# Shaping a minibinder against ribosomal protein bL9

A tyrosine on a short strand is the only aromatic residue in this site on bL9, a protein of the bacterial large ribosomal subunit. Nearby runs a helix bearing both hydrophobic and charged side chains. Our binder has 82 residues and two helices. All structures and outcomes here come from computer prediction, and real binding may differ.

Target sequence: MKVILRQNIETLGNMGDIVSVKDGYARNYLLPRGMAYVASKGNMQVLEEERTRLQVKMNRELNNAEQIAAELEKHENAITISMQVGEEDKLFGSVTKEMIADQLAEKGFTIDRRKIEIDEPIKVLGIYTVKVKLHTSVIAKVKVWVVRQDA

Starting binder: GRLTPAERARERRRLMDEMMREIERAFARFVAKVRRAVRESERGGTAEELLEEIARHERELDRVLDGIGRYYQRKMAEVAAQ

Backbone model:
């Protein structure tokens, strides 16, 4: 008999675990004491099938994110942002997440600006690395060239 | 009057069987909700969003099972007192 544990039971498992036990043990000890409850084989099989579908979905999302990260980190996909500057190459303003997202879109990468992380404000010309969170486990490091805009 | 030991045993078995059916129905509804959520996620949404929806259904199931447990525990105590 398969049962779902309603509490931690050292010899069987943790609360929420699905375990197989002898029918007499379940009927005479676990169930009357509220320590477990019955789960049908048919419903358990459906849940296992849906868990497999979820795992496939999770793996596909991870693999897709890794592929996009690899493309974003290629030299040819570094982005360039032209800014007006004052003395000592200081920017009038700063580089925004929207500017980065727009340049990525021009290269064919549709990225939500909220997934872009700029560790410190970019206020001077130069070459910077920004982080793009593509997945819980995948962060791409994208090169950003901040160059002088010619008037 | 009071129930004989045999009558109490029969009534306890009857209540246990009824409780097991109610638990199975609650679990079947949970399974149906999970299956629907997974199928709807194939049309859009992230795995993270799907996991959160499933977690909500798990919490609902847990509340329902606790209610069933309390109800039948009380009913079996009433039989024991007769």
């Amino acid at each position: 008999m398969k049962v779902i544990l309603r509490q931690n039971i050292e010899t069987l498992g943790n609360m929420g675990d699905i375990v197989s036990v002898k029918d007499g043990y379940a009927r005479n000890y676990l169930l009357p004491r509220g320590m477990a409850y019955v789960a049908s084989k048919g419903n358990m099989q459906v849940l296992e099938e849906e868990r497999t579908r979820l795992q496939v979905k999770m793996n596909r999302e991870l693999n897709n994110a890794e592929q996009i990260a690899a493309e974003l980190e290629k030299h040819e996909n570094a982005i360039t942002i032209s800014m007006q500057v004052g003395e000592e190459d200081k920017l009038f303003g700063s580089v925004t997440k929207e500017m980065i997202a727009d340049q990525l879109a021009e290269k064919g990468f549709t990225i939500d600006r909220r997934k872009i992380e700029i560790d410190e404000p970019i206020k001077v010309l130069g070459i910077y690395t920004v982080k793009v969170k593509l997945h819980t486990s995948v962060i791409a490091k994208v090169k950003v060239w901040v160059v002088r805009q010619d008037a | 009057g009071r129930l004989t030991p045999a009558e109490r045993a029969r009534e306890r078995r009857r209540l246990m069987d009824e409780m097991m059916r109610e638990i199975e129905r609650a679990f079947a509804r949970f399974v149906a909700k999970v299956r629907r959520a997974v199928r709807e996620s194939e049309r859009g949404g992230t795995a993270e969003e799907l996991l959160e929806e499933i977690a909500r259904h798990e919490r609902e199931l847990d509340r329902v099972l606790d209610g069933i447990g309390r109800y039948y525990q009380r009913k079996m105590a009433e039989v024991a007192a007769q």

Each round mutates the parent sequence, meaning the best design so far. Numbered positions always belong to the binder, while residues written like Y37 belong to the target.

## Round 1

In the first helix, position 27 nestles among I4, N43, M44 and L47, and 42 pairs with R53. In the second, 51 touches L54 and 66 pairs with R6. Take F to Y at position 27, E to P at 42, L to I at 51 and D to Q at 66: keep or toss?

Toss; predicted binding worsens sharply, with no reliable placement on the target. Proline may disrupt the helix, and two salt bridges become impossible.

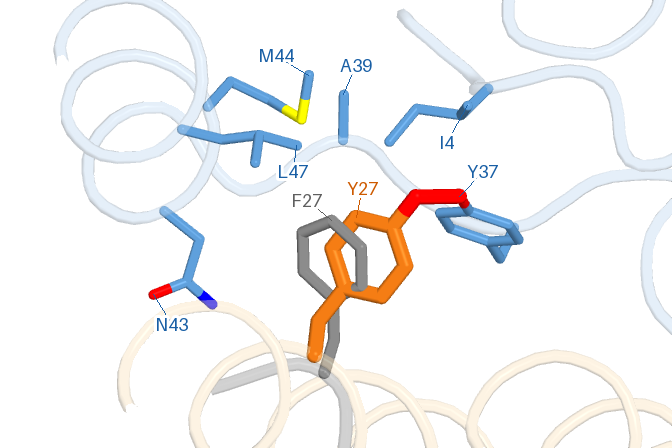
F to Y at position 27 near I4, Y37 and L47, with the old side chain gray, the new one orange and target residues blue. Each close-up shows one of several predicted models, with close polar atoms joined by dashes; a bond that most other predictions lack is treated as absent in the text.

## Round 2

Position 23 touches Y37, 35 touches E50, 38 lies against E50 and R53, and 66 pairs with R6. How is binding affected by I to G at position 23, R to Y at 35, V to L at 38 and D to E at 66?

Very negatively, in the prediction, and no trustworthy complex emerges. Glycine removes a hydrophobic side chain and favors helices poorly, making it one plausible culprit.

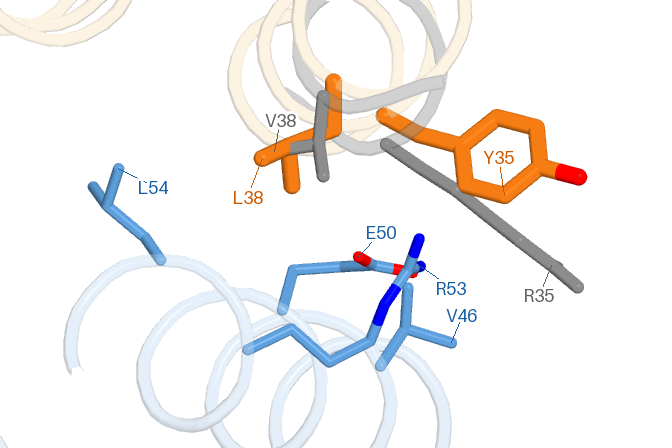
V to L at position 38 and R to Y at 35, beside E50 and R53.

## Round 3

Positions 30, 31 and 34 gather around L47, while 47 meets K57, M58 and E61. Would the binder do better or worse after F to L at position 30, V to N at 31, V to A at 34 and A to I at 47?

Much worse, the model suggests, leaving its placement uncertain. Shrinking or polarizing the side chains around L47 probably weakens a hydrophobic patch.

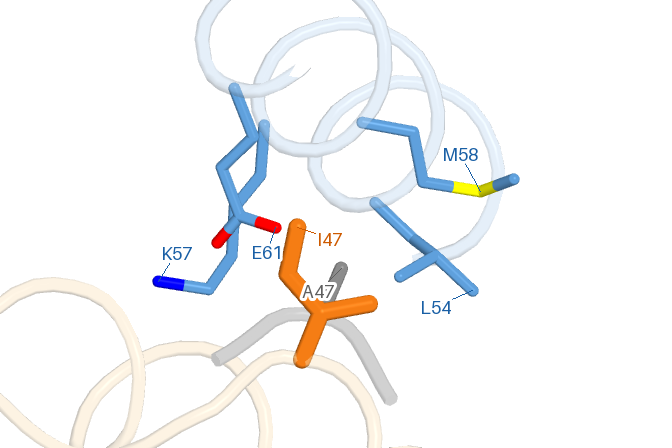
A to I at position 47, laid onto the parent's pose near K57, M58 and E61.

## Round 4

Position 20 rests against L31, and 50 against L54. Might the variant with M to I at position 20 and L to Q at 50 bind more poorly?

Yes, poorer binding is expected. Both contacts survive, the isoleucine also reaches R27, and the glutamine hydrogen-bonds to K57. The contacts do not explain this loss.

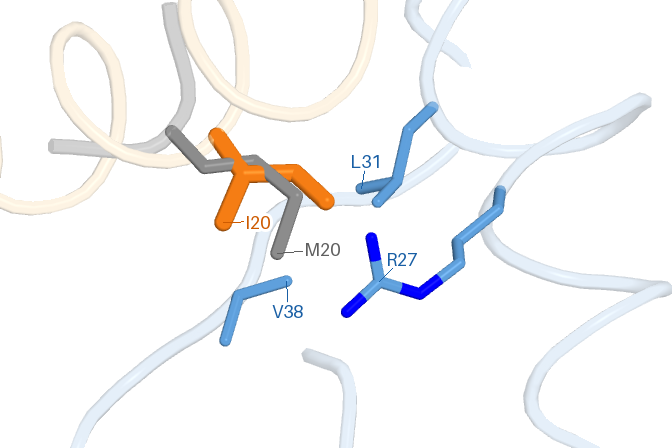
M to I at position 20, beside R27 and L31.

## Round 5

Position 20 touches L31, and 27 fills the space by I4, M44 and L47. Do we keep or toss M to W at position 20 with F to M at 27?

Toss; computed binding worsens. Tryptophan adds contacts with M1 and R27, but methionine only grazes I4, V38 and N43. A flexible chain seems a poor substitute for the ring.

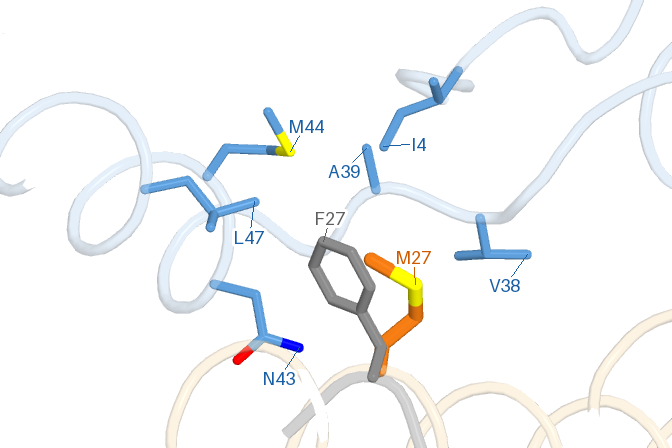
F to M at position 27, among I4, V38, N43 and L47.

## Round 6

Position 24 brushes V38 and S40, 39 and 42 form salt bridges with E50 and R53, and 47 sits against K57 and M58. What happens to binding with E to Q at position 24, R to Q at 39, E to Y at 42 and A to H at 47?

It is predicted to suffer badly, with no dependable pose. Losing complementary charges could be responsible, as could crowding at 47.

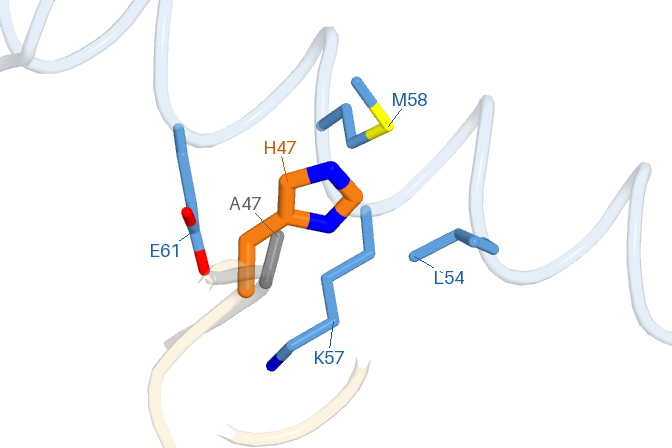
A to H at position 47, laid onto the parent's pose near K57, M58 and E61.

## Round 7

Position 38 lies against E50 and R53, 48 skims T136, and 13 and 58 make no lasting contact. Is binding better or worse after R to S at position 13, V to F at 38, E to A at 48 and E to F at 58?

Far worse, by prediction, and the binder finds no convincing seat. Only 38 was firmly engaged, so the ring may be too bulky there, which would also fit the leucine in round 2.

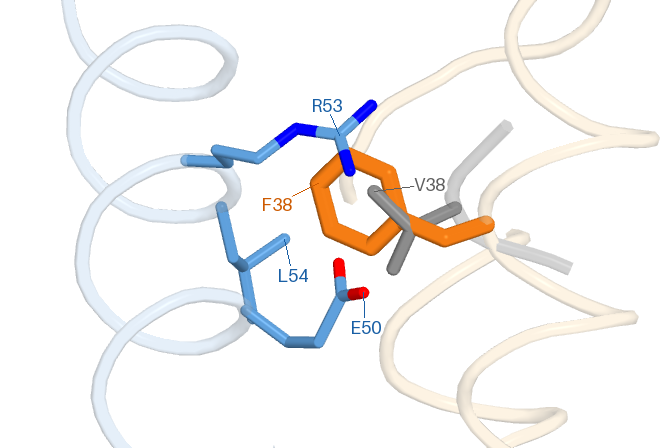
V to F at position 38, beside E50, R53 and L54.

## Round 8

Position 24 lightly meets V38 and S40, 30 touches L47, 65 touches Y37, and 66 pairs with R6. Should we expect poorer binding from E to I at position 24, F to I at 30, L to F at 65 and D to W at 66?

Yes, much poorer binding is expected, without a credible complex. Hydrophobic groups replace two acids and may suit their polar neighbors badly.

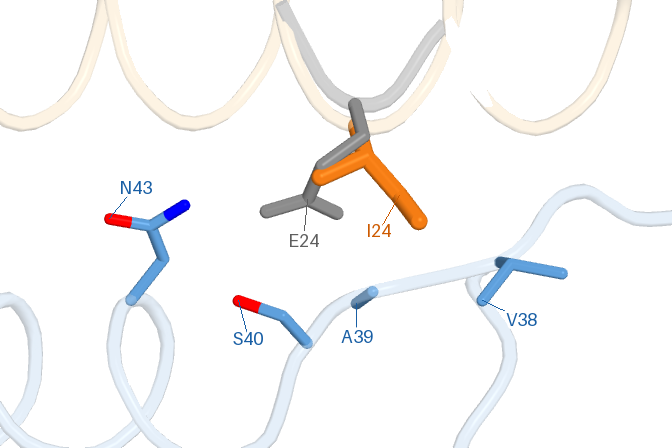
E to I at position 24, laid onto the parent's pose near S40 and N43.

## Round 9

Position 16 touches P32, while 61, in the second helix, has no steady partner. Keep or toss M to L at position 16 with L to F at 61?

Keep; predicted binding improves, and this becomes the parent sequence. The leucine lies against R27 and the phenylalanine meets Y37. Position 76 picks up P32, although a few contacts lapse, including the salt bridge from 42 to R53. Bringing a ring to the target's tyrosine plausibly helps, but the two mutations share the credit.

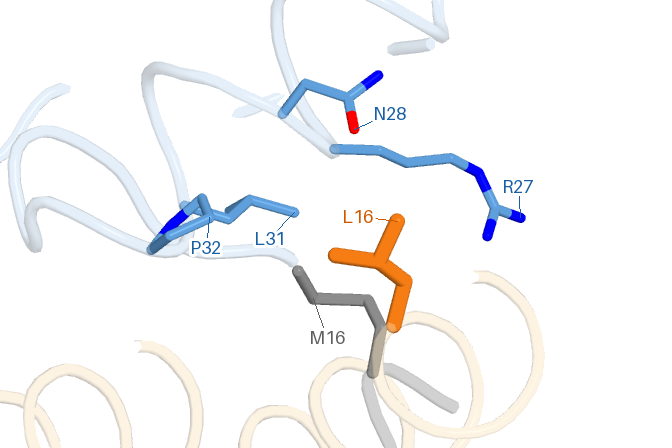
M to L at position 16, near R27, L31 and P32.

## Round 10

Now position 12 hydrogen-bonds to N28, 16 touches R27, the loop backbone at 45 bonds to K57, and 65 lies against R6 and Y37. How does binding respond to R to K at position 12, L to V at 16, G to L at 45 and L to M at 65?

Negatively, according to the model. Lysine loses N28, while the other three keep their partners. The backbone bond from 41 to K57 also goes, perhaps because the loop needs glycine's flexibility.

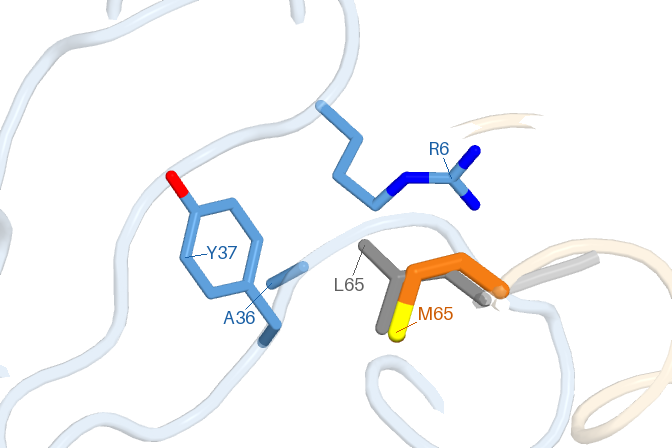
L to M at position 65, beside R6 and Y37.

## Round 11

Position 13 has no steady contact, 28 grazes N43, 47 meets K57, M58 and E61, and 62 forms a salt bridge with R6. Would binding be better or worse after R to D at position 13, A to Q at 28, A to S at 47 and D to Q at 62?

Better, the prediction says, so all four enter the parent sequence. The aspartate forms a salt bridge with R27, serine adds a hydrogen bond to E61, and glutamine 62 hydrogen-bonds to R6. Position 28 stays marginal, while 24 gains bonds to S40 and N43. Offering R27 an opposite charge and E61 a small hydrogen-bond donor may explain the gain, though neither is tested alone.

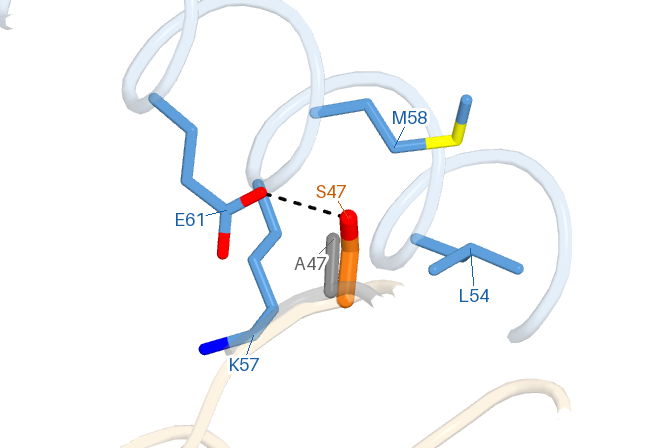
A to S at position 47, beside K57 and E61.

## Round 12

Acids at positions 17, 42 and 66 pair with R27, R53 and R6 respectively, and 65 touches R6 and Y37. Might D to E at position 17, E to R at 42, L to F at 65 and D to Q at 66 weaken binding?

Yes, weaker binding is expected. Positions 17 and 65 keep their partners, but the new arginine faces the like charge of R53, and the glutamine lets go of R6. Poorer charge matching is the likely cost.

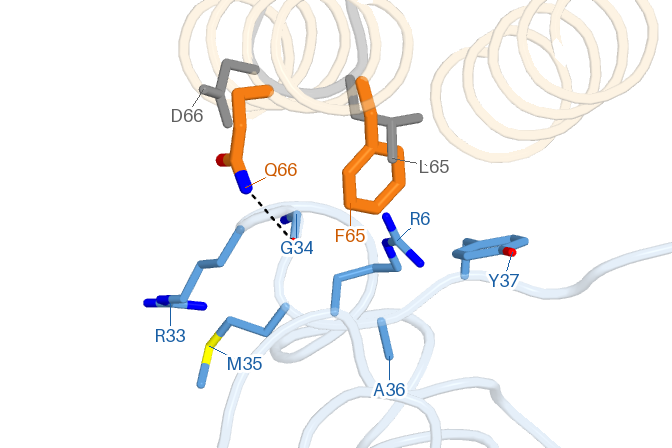
L to F at position 65 and D to Q at 66, near R6 and Y37.

## Round 13

Position 17 pairs with R27, 35 and 39 pair with E50, and 27 spans I4, Y37, N43, M44 and L47. Keep or toss D to L at position 17, F to L at 27, R to K at 35 and R to F at 39?

Toss; modelled binding declines. Positions 17 and 39 disengage, and lysine touches E50 without a salt bridge. Leucine 27 reaches only A39, N43 and M44, so both charge pairing and packing probably suffer.

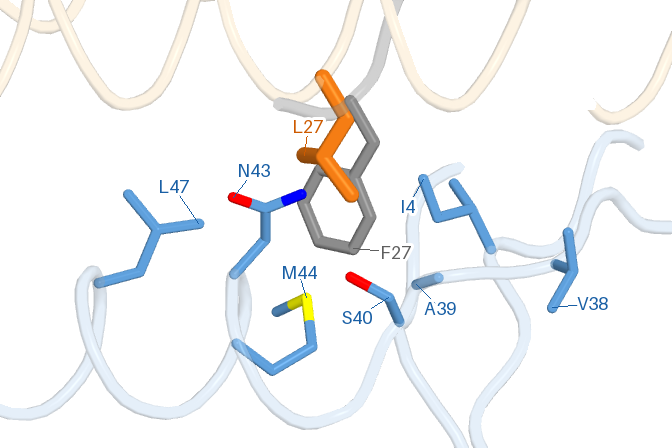
F to L at position 27, among A39, N43, M44 and L47.

## Round 14

Position 31 fits against N43, V46 and L47, and 62 hydrogen-bonds to R6. How is binding affected by V to F at position 31 and Q to E at 62?

Severely for the worse, in the prediction, with no well-defined pose. Earlier parents carried an acid at 62, so suspicion falls mainly on a large ring occupying a valine's space.

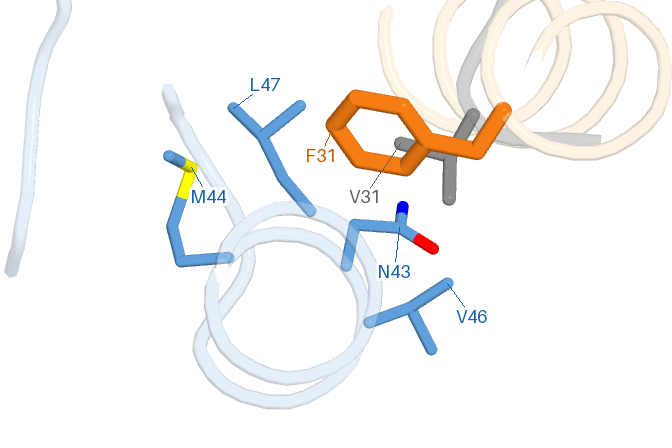
V to F at position 31, beside N43, V46 and L47.

## Round 15

Position 16 leans on R27, and 24 hydrogen-bonds to S40 and N43. Will the binder fare better or worse with L to D at position 16 and E to N at 24?

Far worse, it is predicted. Neither new residue holds a contact, and the salt bridges from 13 and 17 to R27 vanish. Position 16 may need a nonpolar surface for the arginine to lie on, and asparagine may be too short at 24.

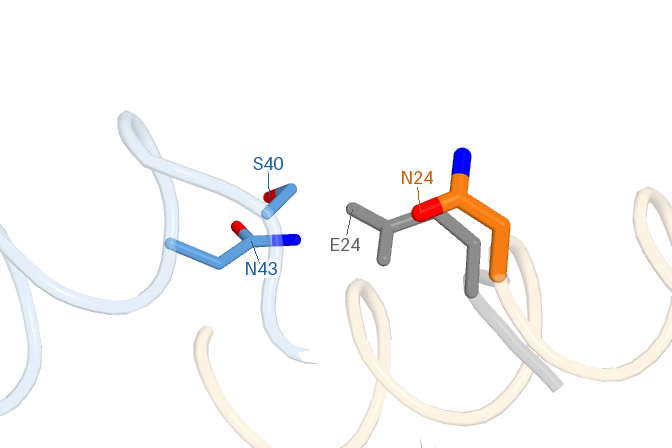
E to N at position 24, near S40 and N43.

## Round 16

Position 47 touches K57 and bonds to E61, 50 touches L54, 65 meets R6 and Y37, and 66 pairs with R6. Could S to T at position 47, L to I at 50, L to Q at 65 and D to E at 66 make for poorer binding?

Yes, far poorer binding is expected. Threonine keeps E61 and isoleucine keeps L54. However, glutamine turns to the backbone of L31 and A36, and glutamate leaves R6. New hydrogen bonds apparently do not make up for the lost packing and salt bridge.

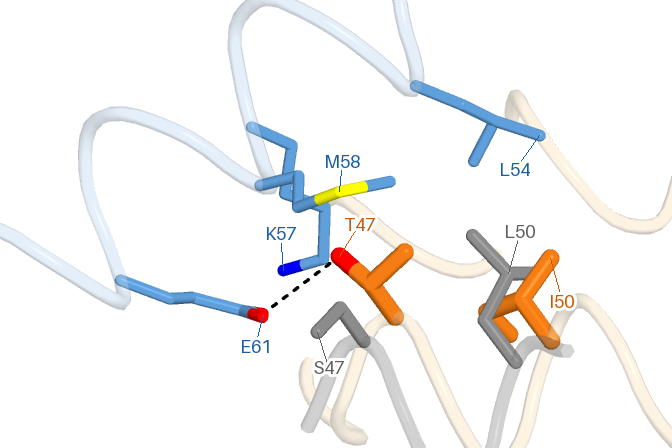
S to T at position 47 and L to I at 50, near L54, M58 and E61.

## Round 17

Position 24 bonds to S40 and N43, 35 pairs with E50, the backbone at 45 holds K57, and 73 hydrogen-bonds to the backbone of P32. Keep or toss E to N at position 24, R to M at 35, G to E at 45 and Q to W at 73?

Toss; predicted binding weakens. The K57 bond persists, but asparagine only skims its partners. Methionine lies against V46 and E50, and tryptophan against P32 and R33, probably a poor trade for polar bonds. This milder loss with the same asparagine suggests that the aspartate at 16 contributed in round 15.

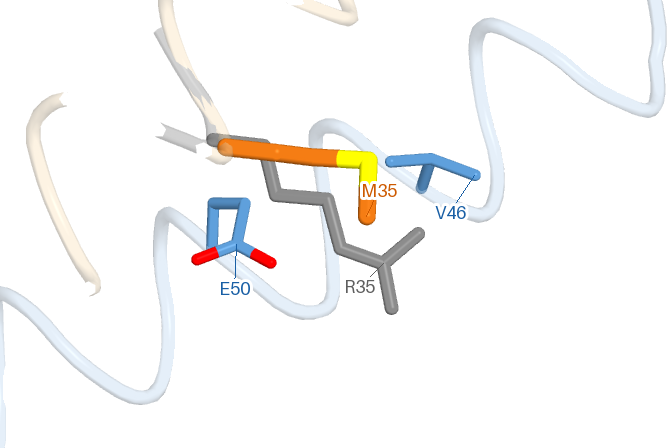
R to M at position 35, beside V46 and E50.

## Round 18

Position 16 touches R27, 27 sits between Y37 and L47, and 35 and 42 pair with E50 and R53. What do L to Q at position 16, F to W at 27, R to A at 35 and E to I at 42 do to binding?

They harm it greatly in the model, which cannot place the binder reliably. Two salt bridges become impossible, and tryptophan may overfill its space.

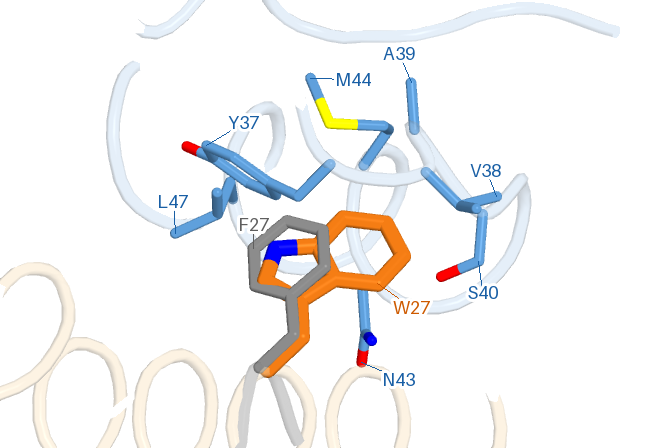
F to W at position 27, laid onto the parent's pose among Y37, N43, M44 and L47.

## Round 19

Position 13 pairs with R27, 39 pairs with E50, and the rings at 27 and 61 both touch Y37. Is binding better or worse after D to P at position 13, F to S at 27, R to K at 39 and F to W at 61?

Worse, by prediction. Proline merely brushes R27, serine N43 and tryptophan I4, while lysine has no steady partner. The loss is probably shared, though the contacts do not explain why it is milder than several earlier ones.

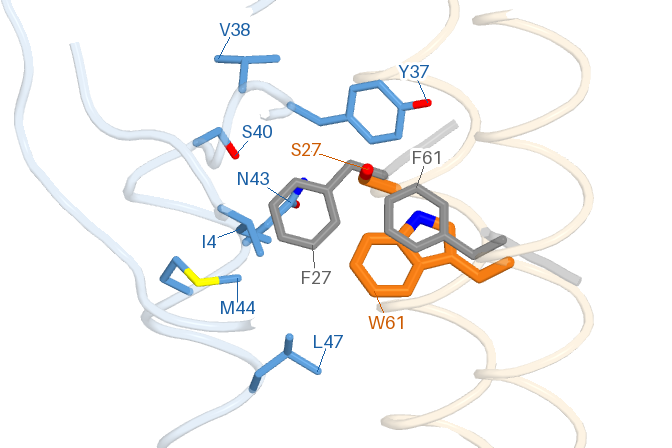
F to S at position 27 and F to W at 61, near I4, Y37 and N43.

## What the target asks of a binder

The best design comes from round 11 and also carries the mutations from round 9. It is predicted to bind far better than the start, with a confidently modelled interface.

Final binder: GRLTPAERARERDRLLDEMMREIERAFQRFVAKVRRAVRESERGGTSEELLEEIARHEREFQRVLDGIGRYYQRKMAEVAAQ

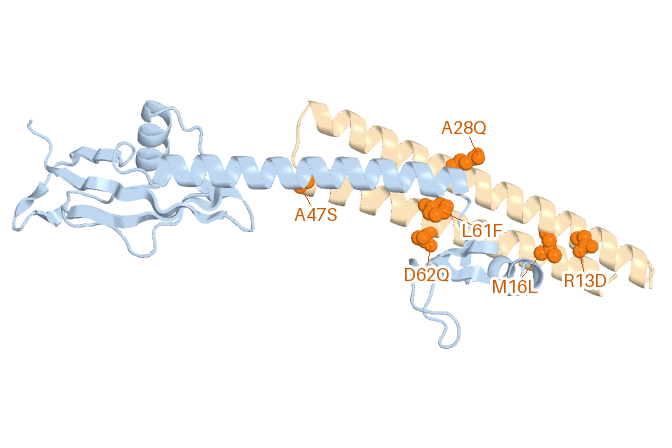
The final complex, with the target pale blue, the binder pale orange and side chains that differ from the start as orange spheres.

Because mutations always came in groups, single-position preferences remain inferences. The predictions favor a closely fitted hydrophobic center: phenylalanine at 27, valines at 31, 34 and 38 along the target's helix, and phenylalanine at 61 with leucine at 65 against Y37. Leucine at 16 supports R27, methionines at 19 and 20 cover L31, and leucines at 50 and 51 cover L54.

Around that center they favor matched polar groups: acids at 13 and 17 for R27, at 42 for R53 and at 66 for R6, and arginines at 35 and 39 for E50. Hydrogen bonds come from arginine 12, glutamate 24, serine 47 and glutamines 62 and 73.

The predictions argue against replacing the ring at 27, adding bulk at 31, 38 or 47, making 16 or 65 polar, and giving up salt bridges for extra hydrophobic surface.